Edits to a minibinder against an acyl-CoA thioesterase

The target was an acyl-CoA thioesterase from Planctomycetota.

Target sequence: MRRPPQGRYLEHRTHVRVRFQEVDSLQVVWHGHYLSYFEDVRVALGRRYGLRYDDIRNAGLRAPVVHLSCDFLAPARFDDELELRARLFEREEAKIEFHYEVFNVGTAALLATGRTVQVFTDERDELLLTLPPFMCAFYERWRDTMQGSHG

Starting binder sequence: DPIADYVKYKLRQYEEGGSFEFFAFDVLSYFEFARERGLLSPEDERYFEAFKRAAEEGEEAFVEVARAYLRR

A model of the two together, with the target as the first chain:
């Protein structure tokens, strides 16, 4: 069980249909594909709000994933339609924190939850210890759109 | 019962220190998600209305509706 999320966030949802090549011999999605599902919705969120890899790179930054976790609660099967939800939480630390939930659209079942953390490095791969101005401006740009509670 | 499972998951998250705002928003939006897909029973529909009323009343009322829902 993961610690509960806190703070303000931006949210994005996308849908995918489970393909034949994504399931194992038991017709169940191989658990590694959940990481790809998380990446899909994270990238879509970044495109929507201006936090694409190119946006980060153009700011002179890199943002590698340094932590990833997933809880598998129920199976997804071939041809299921999934709703992927990503929440990007505002953080004062020099990191990007995403939380994910994956739902079966047909049954409403919560299939998986997840979390990723990215840090910031400069172009020389040196770790940044304070939140970059780019991220400060990003949060300020979307402050009125963000959901959730001030803590 | 996926709906009950989700309510249970969110209640536990709240009881472990999650904010009421996350709990209420996630439960209400989940019921709407299920309703849009025709997955609510008549009893689930009654509880959705009860959750909506309780959200207006406050944290204690909402938690009590959630506990009642899970005990049925």
């Amino acid at each position: 069980m993961r610690r509960p999320p806190q703070g303000r966030y931006l949210e994005h949802r996308t849908h995918v249909r489970v393909r034949f090549q994504e399931v194992d011999s038991l017709q169940v999605v191989w658990h590694g594909h959940y990481l790809s599902y998380f990446e899909d919705v994270r990238v879509a969120l970044g495109r929507r709000y201006g936090l694409r890899y190119d946006d980060i790179r153009n700011a002179g930054l890199r943002a590698p994933v340094v932590h990833l976790s997933c809880d598998f609660l129920a199976p997804a099967r071939f041809d299921d339609e999934l709703e992927l939800r990503a929440r990007l939480f505002e953080r004062e630390e020099a990191k990007i924190e995403f939380h994910y939930e994956v739902f079966n659209v047909g049954t409403a079942a919560l299939l998986a939850t997840g979390r990723t953390v990215q840090v910031f490095t400069d172009e020389r791969d040196e770790l940044l210890l304070t939140l970059p101005p780019f991220m400060c401006a990003f949060y300020e740009r979307w402050r009125d759109t963000m959901q959730g509670s001030h803590g | 019962d996926p709906i009950a499972d989700y309510v249970k998951y969110k209640l536990r998250q709240y009881e472990e220190g999650g904010s009421f705002e996350f709990f209420a928003f996630d439960v209400l939006s989940y019921f709407e998600f299920a309703r849009e897909r025709g997955l609510l029973s008549p009893e689930d529909e009654r509880y959705f209305e009860a959750f909506k009323r309780a959200a207006e009343e406050g944290e204690e009322a909402f938690v009590e509706v959630a506990r009642a829902y899970l005990r049925r």

All structures and outcomes below were predicted by a model and have not been verified by experiment.

1. The first mutant combined Ser19Pro, in a binder loop, with Phe22Tyr, in helix 2. Ser19 had grazed target Ser149, and Phe22 had rested against target Pro5, Gln6, Gly7, Tyr9 and Phe89. Predicted binding was stronger, and this became the baseline. Pro19 met target Gln6, while Tyr22 hydrogen-bonded to the Gly7 backbone and reached Gly148. Proline may have steadied the loop, though neither edit was tested alone.

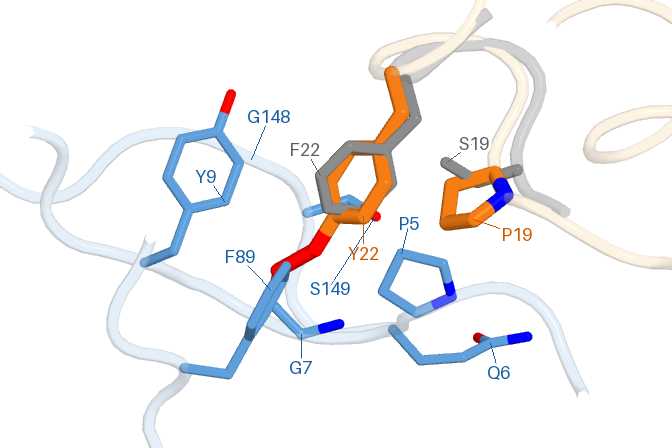
Phe22Tyr and Ser19Pro near target Gln6, Gly7 and Phe89, with old side chains in gray, new ones in orange and target residues in blue. Each close-up shows one of several predicted models, with close polar atoms joined by dashes; the text follows the consensus of the predictions, so the two can differ.

2. Tyr9His, Glu21Phe and Tyr22Leu came next. Binder Tyr9, in helix 1, had lain on target Leu110 and Thr113, Glu21 had brushed target Ser149, and Tyr22 had occupied the patch around target Pro5 and Phe89. The mutant was far less likely to bind, by the model, and was dropped. No reliable pose emerged; shrinking both tyrosines may have cost too much packing.

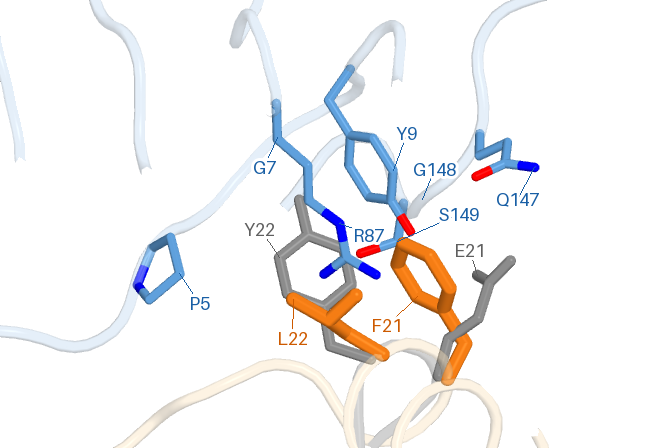
Tyr22Leu and Glu21Phe overlaid on the baseline pose, near target Pro5, Tyr9 and Ser149.

3. Tyr9Asn and Glu21Ile altered the binder's contacts with target Leu110 and Ser149, while Leu39Phe replaced a loop residue lying on target Thr107 and Ala108. The calculation strongly disfavored the combination and could not place it with confidence. A small polar asparagine would plausibly cover Leu110 poorly, and phenylalanine might crowd the target loop.

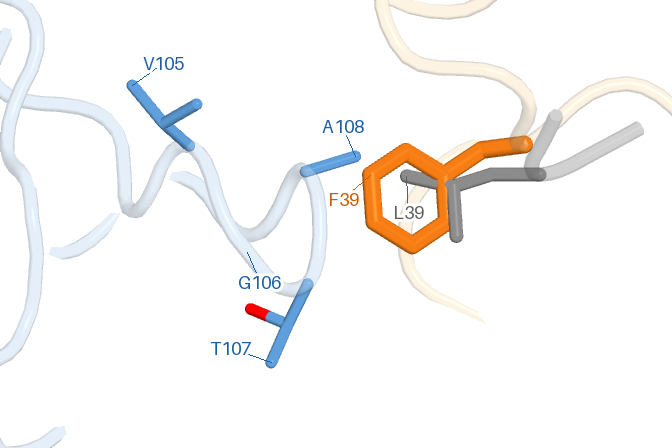
Leu39Phe beside the target loop from Val105 to Ala108.

4. This mutant carried Tyr6Arg, Phe33Leu and Leu39Ile. Binder Tyr6 had hydrogen-bonded to target Glu101 and covered Phe103 and Leu110. Phe33 had touched target Glu83, Phe103 and Ala108, with Leu39 alongside on Thr107 and Ala108. Predicted binding was much weaker. The complex was left undefined, perhaps because two aromatic partners of target Phe103 had gone at once.

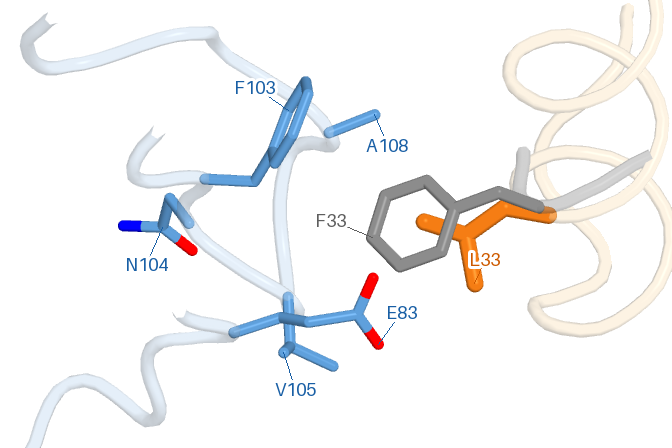
Phe33Leu overlaid on the baseline pose, near target Glu83, Phe103 and Ala108.

5. Gln13Asn and Arg37Lys were joined with Leu39Phe. Binder Gln13 had skimmed target Pro4 and Pro5, Arg37 had leaned on target Val105, and Leu39 on Thr107 and Ala108. The mutant was predicted to bind far worse and had no dependable pose. Phe39, shared with mutant 3, was a reasonable suspect because of its bulk, but it was never isolated.

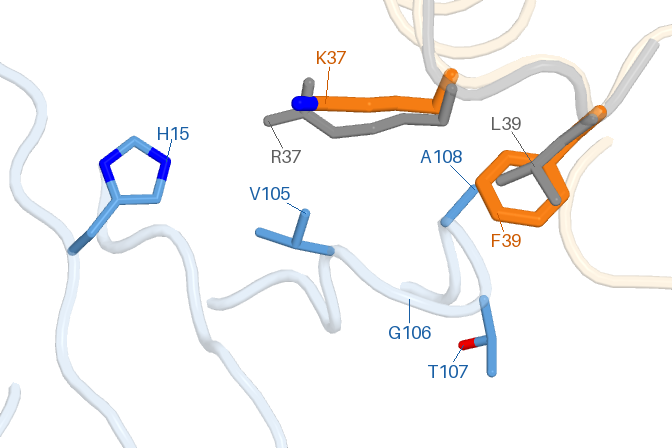
Leu39Phe and Arg37Lys near target Val105, Thr107 and Ala108.

6. The edits were Glu16Pro, Glu21Lys and Tyr22Phe. Binder Glu16, in helix 1, had touched target Pro4, Glu21 had just reached target Ser149, and Tyr22 had bonded to the target's Gly7 backbone. Predicted binding was sharply reduced, with no settled arrangement of the chains. Proline lacks the amide hydrogen that a helix uses, so Pro16 may have distorted the end of helix 1.

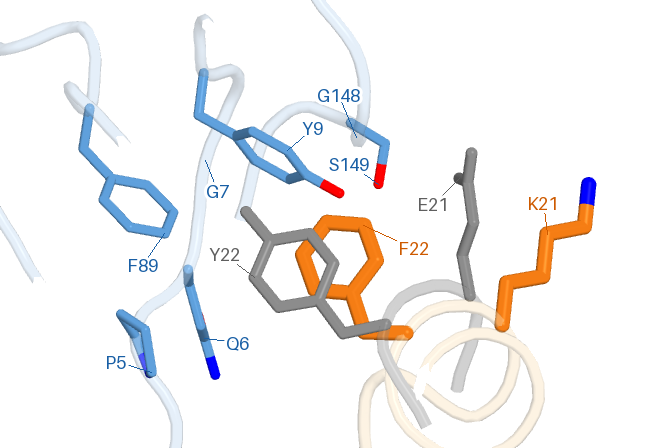
Tyr22Phe and Glu21Lys near target Gly7, Phe89 and Ser149.

7. Pro2Arg and Ile3Pro changed the start of helix 1, and Tyr22Glu changed helix 2. Binder Pro2 had sat on target Ala109, Ile3 had made no lasting contact, and Tyr22 had lain against target Pro5, Tyr9 and Phe89. By the model, this mutant was much less likely to bind. Its position was uncertain, but a carboxylate was probably a poor match for those target rings.

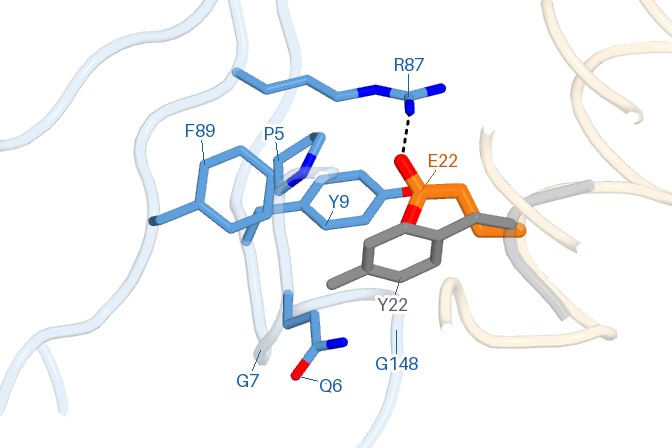
Tyr22Glu among target Pro5, Tyr9, Arg87 and Phe89.

8. Tyr22Phe, Ala24Leu and Arg37Gln all fell in helix 2. Tyr22 had offered its hydrogen bond to target Gly7, Ala24 had no persistent target partner, and Arg37 had touched target Val105. The calculation favored this mutant, which became the baseline. Phe22 kept the packing without the hydrogen bond, suggesting that the ring mattered more than the hydroxyl. Gln37 stayed on Val105, Leu24 found no steady partner, and binder Tyr9 lost target Thr113. These contacts did not explain the gain.

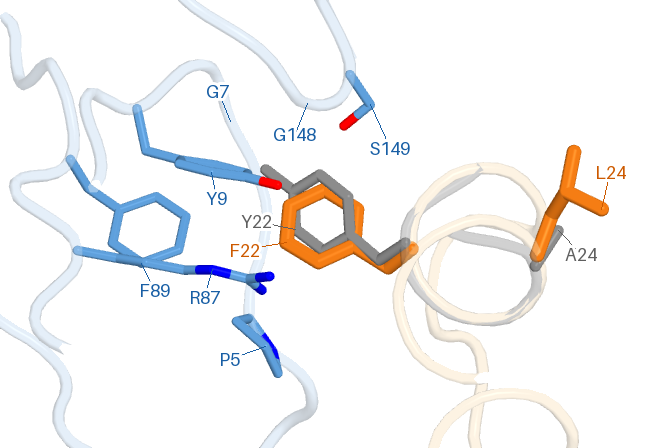
Tyr22Phe and Ala24Leu, with target Pro5, Tyr9, Arg87 and Phe89.

9. Pro19Phe was paired with Ala34Leu. The binder's loop proline had rested on target Gln6, and Ala34, in helix 2, had lightly touched target Ala108. The pair was predicted to bind much worse. No trustworthy pose resulted; the loop may have lost its restraint, or leucine may have needed more room than was available.

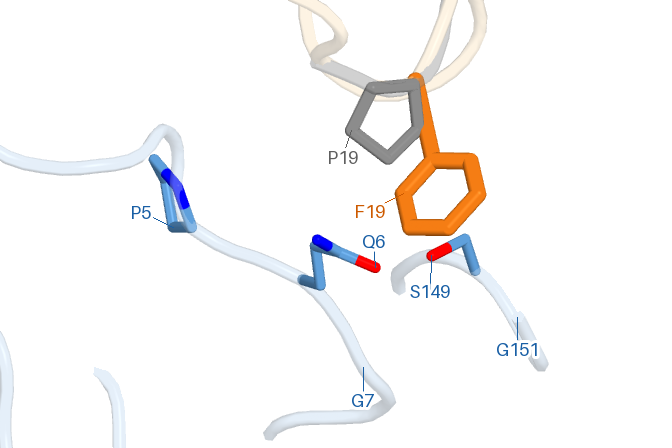
Pro19Phe overlaid on the baseline pose, near target Pro5, Gln6 and Ser149.

10. Glu21Lys and Phe25Asp changed the charges along helix 2. Glu21 had made glancing contact with target Ser149, as had Phe25 with target Tyr9, Glu11, Arg87 and Gln147. Predicted binding was improved, and both edits entered the baseline. Lys21 settled against target Gly148 and Ser149, binder Gln13 gained contact with target Pro5, and Asp25 held no steady contact. Lysine's longer reach may have helped, as may an acid in the vicinity of Arg87. With Lys21 and Phe22 now both accepted, Pro16 looked the likeliest cause of mutant 6's result.

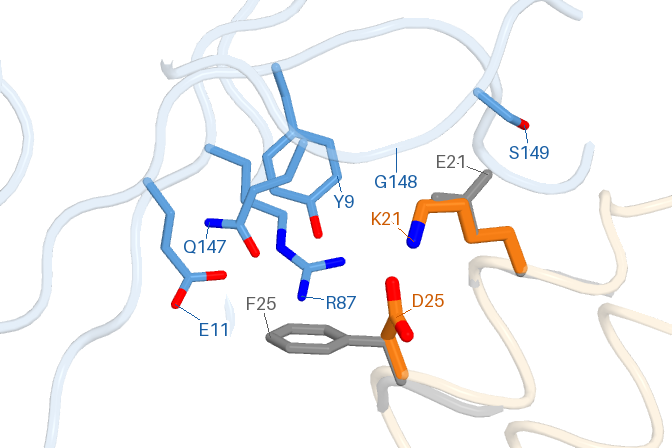
Glu21Lys and Phe25Asp near target Arg87, Gly148 and Ser149.

11. Tyr30Phe and Gln37Thr each trimmed a side chain in helix 2. Tyr30 had lain on target Phe103 and Ala108 and hydrogen-bonded to the Ala108 backbone, while Gln37 had touched target Val105. Predicted binding was weaker, so the baseline stood. Phe30 preserved the packing but lost the bond, and the shorter Thr37 scarcely reached Val105. Either loss could have been responsible.

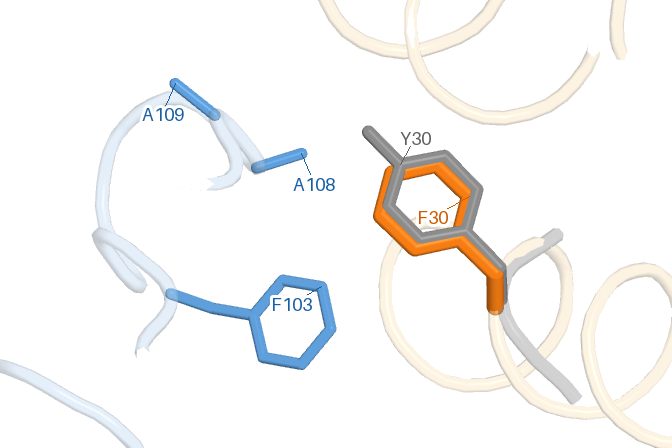
Tyr30Phe beside target Phe103, Ala108 and Ala109.

12. Tyr9Arg and Lys21Leu replaced the binder residues lying on target Leu110 and on target Gly148 and Ser149, respectively. The mutant was heavily disfavored by the calculation. Without a credible pose, its contacts could not be read, though leucine may have suited the small, polar target residues less well than lysine.

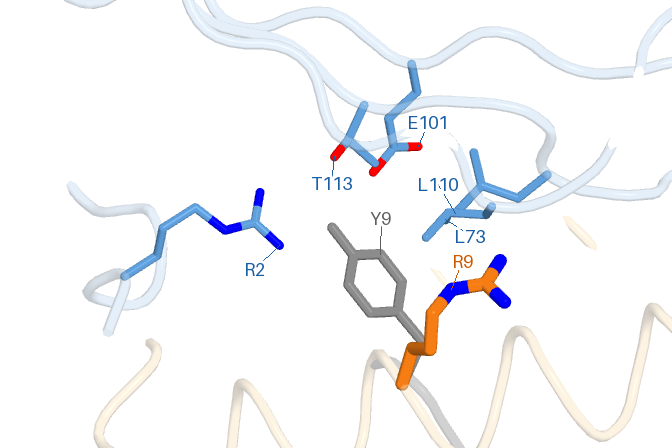
Tyr9Arg overlaid on the baseline pose, near target Arg2, Glu101 and Leu110.

13. Tyr9Arg appeared again, now with Lys21Glu and Gln37Arg. The old residues had touched target Leu110, the Gly148–Ser149 stretch and Val105, respectively. This mutant was predicted to bind worse. Arg9 still lay on Leu110, so it alone was unlikely to explain the loss of pose in mutant 12. Arg37 formed a salt bridge with target Glu83, but Glu21 only grazed Ser149 and binder Gln13 left target Pro5. The salt bridge apparently did not make up for the other changes.

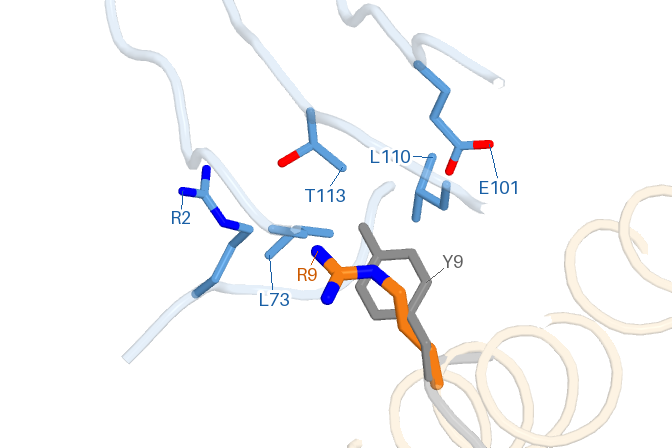
Tyr9Arg with target Arg2, Glu101, Leu110 and Thr113.

14. Tyr9Asp, Lys10Phe and Pro19Thr were made together. Binder Tyr9 had covered target Leu110, and Pro19 had met target Gln6. Lys10 had formed a salt bridge with target Glu101, despite lying near the like charges of Arg85 and Arg87. Predicted binding fell steeply, and the model found no convincing pose. Removing the lysine while adding an acid near Glu101 may have turned attraction into repulsion.

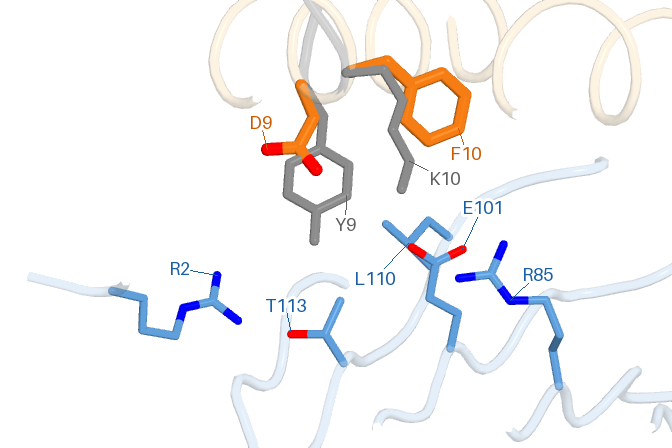
Tyr9Asp and Lys10Phe overlaid on the baseline pose, near target Arg85, Glu101 and Leu110.

15. Pro2Trp and Leu39Ser altered the binder residues that had rested on target Ala109 and on target Thr107 and Ala108. The model judged the mutant less likely to bind. Trp2 kept Ala109 and added target Ala74, whereas Ser39 only brushed Gly106, Thr107 and Ala108. The loss of leucine's nonpolar surface probably outweighed anything the tryptophan offered.

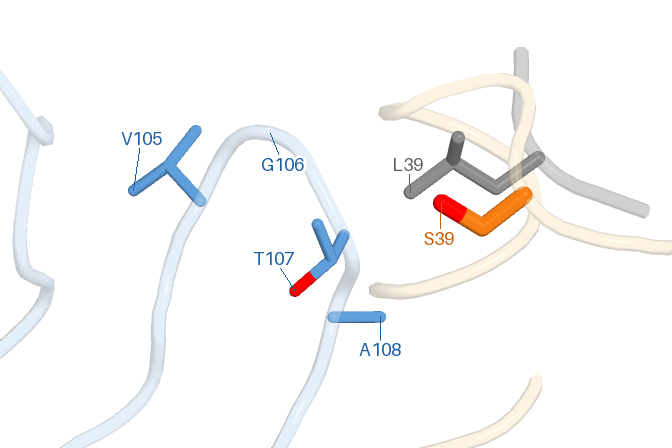
Leu39Ser beside target Gly106, Thr107 and Ala108.

16. This mutant combined Tyr6Pro, Lys10Phe and Phe22Glu. Binder Tyr6 and Lys10 had both engaged target Glu101, and Phe22 had filled the patch around target Pro5 and Phe89. Predicted binding was far weaker. The binder could not be reliably placed, plausibly because the edits removed anchors from both helices and put a proline inside helix 1.

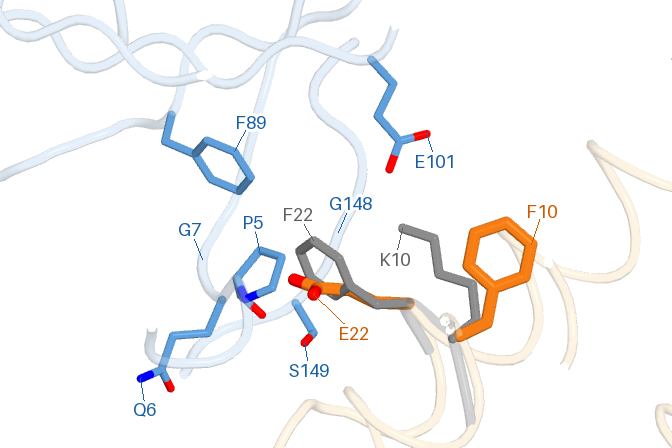
Phe22Glu and Lys10Phe overlaid on the baseline pose, near target Pro5, Phe89 and Glu101.

17. Gln13Asp and Leu39Asn replaced the binder's contacts with target Pro5 and with target Thr107 and Ala108. The calculation disfavored the pair. Asp13 nevertheless formed a salt bridge with target Arg2 and touched Pro4, and Asn39 bonded to the Gly106 backbone while staying on Thr107 and Ala108. Binder Tyr9 also bonded to target Glu101, and Pro19 reached target Ser149. The added contacts did not explain the decline, though polar groups must give up water to pair and may gain little.

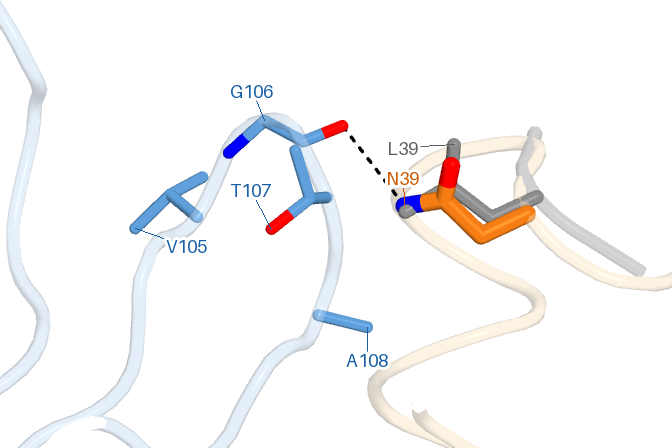
Leu39Asn beside target Gly106, Thr107 and Ala108.

18. The edits were Tyr6Arg, Pro19Leu and Lys21Met. Binder Tyr6 had engaged target Glu101, Phe103 and Leu110, Pro19 had touched target Gln6, and Lys21 had lain on target Gly148 and Ser149. The mutant was predicted to bind far worse and yielded no firm pose. Arginine could in principle pair with Glu101, but it would probably replace the ring's packing poorly and bring positive charge near target Arg85.

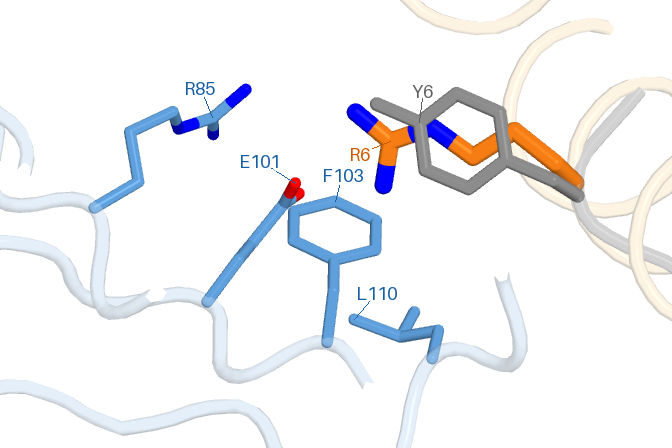
Tyr6Arg overlaid on the baseline pose, near target Arg85, Glu101, Phe103 and Leu110.

The best design was mutant 10, predicted to bind far better than the start and with a confidently modelled interface. It carried Ser19Pro, Glu21Lys, Ala24Leu, Phe25Asp and Arg37Gln, with position 22 back at phenylalanine.

Final binder sequence: DPIADYVKYKLRQYEEGGPFKFFLDDVLSYFEFAREQGLLSPEDERYFEAFKRAAEEGEEAFVEVARAYLRR

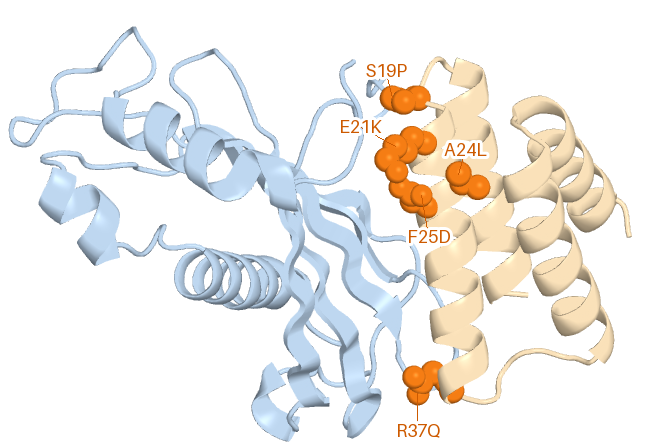
The final complex, with the target in pale blue, the binder in pale orange and side chains that differ from the start as orange spheres.

The predictions favored a binder that laid aromatic rings on the target's strands and neighboring loops. Binder Tyr6, Tyr30 and Phe33 gathered around target Phe103, with the tyrosines bonding to Glu101 and the Ala108 backbone. Binder Tyr9 covered target Leu110, and position 22 suited phenylalanine or tyrosine against target Pro5, Tyr9 and Phe89. Among these rings, binder Lys10 paired with target Glu101, and Asp26, which was never edited, paired with target Arg85 and Arg87. At the edges, the favored binder residues were a loop proline at 19, lysine at 21, glutamine at 37 and leucine at 39.

The calculations argued against trading the interface rings for smaller or charged groups, removing Lys10 or Pro19, adding prolines to helix 1, and making position 39 polar or aromatic. An extra salt bridge or hydrogen bond did not ensure stronger predicted binding. Because every mutant carried several edits, each of these preferences remained an inference.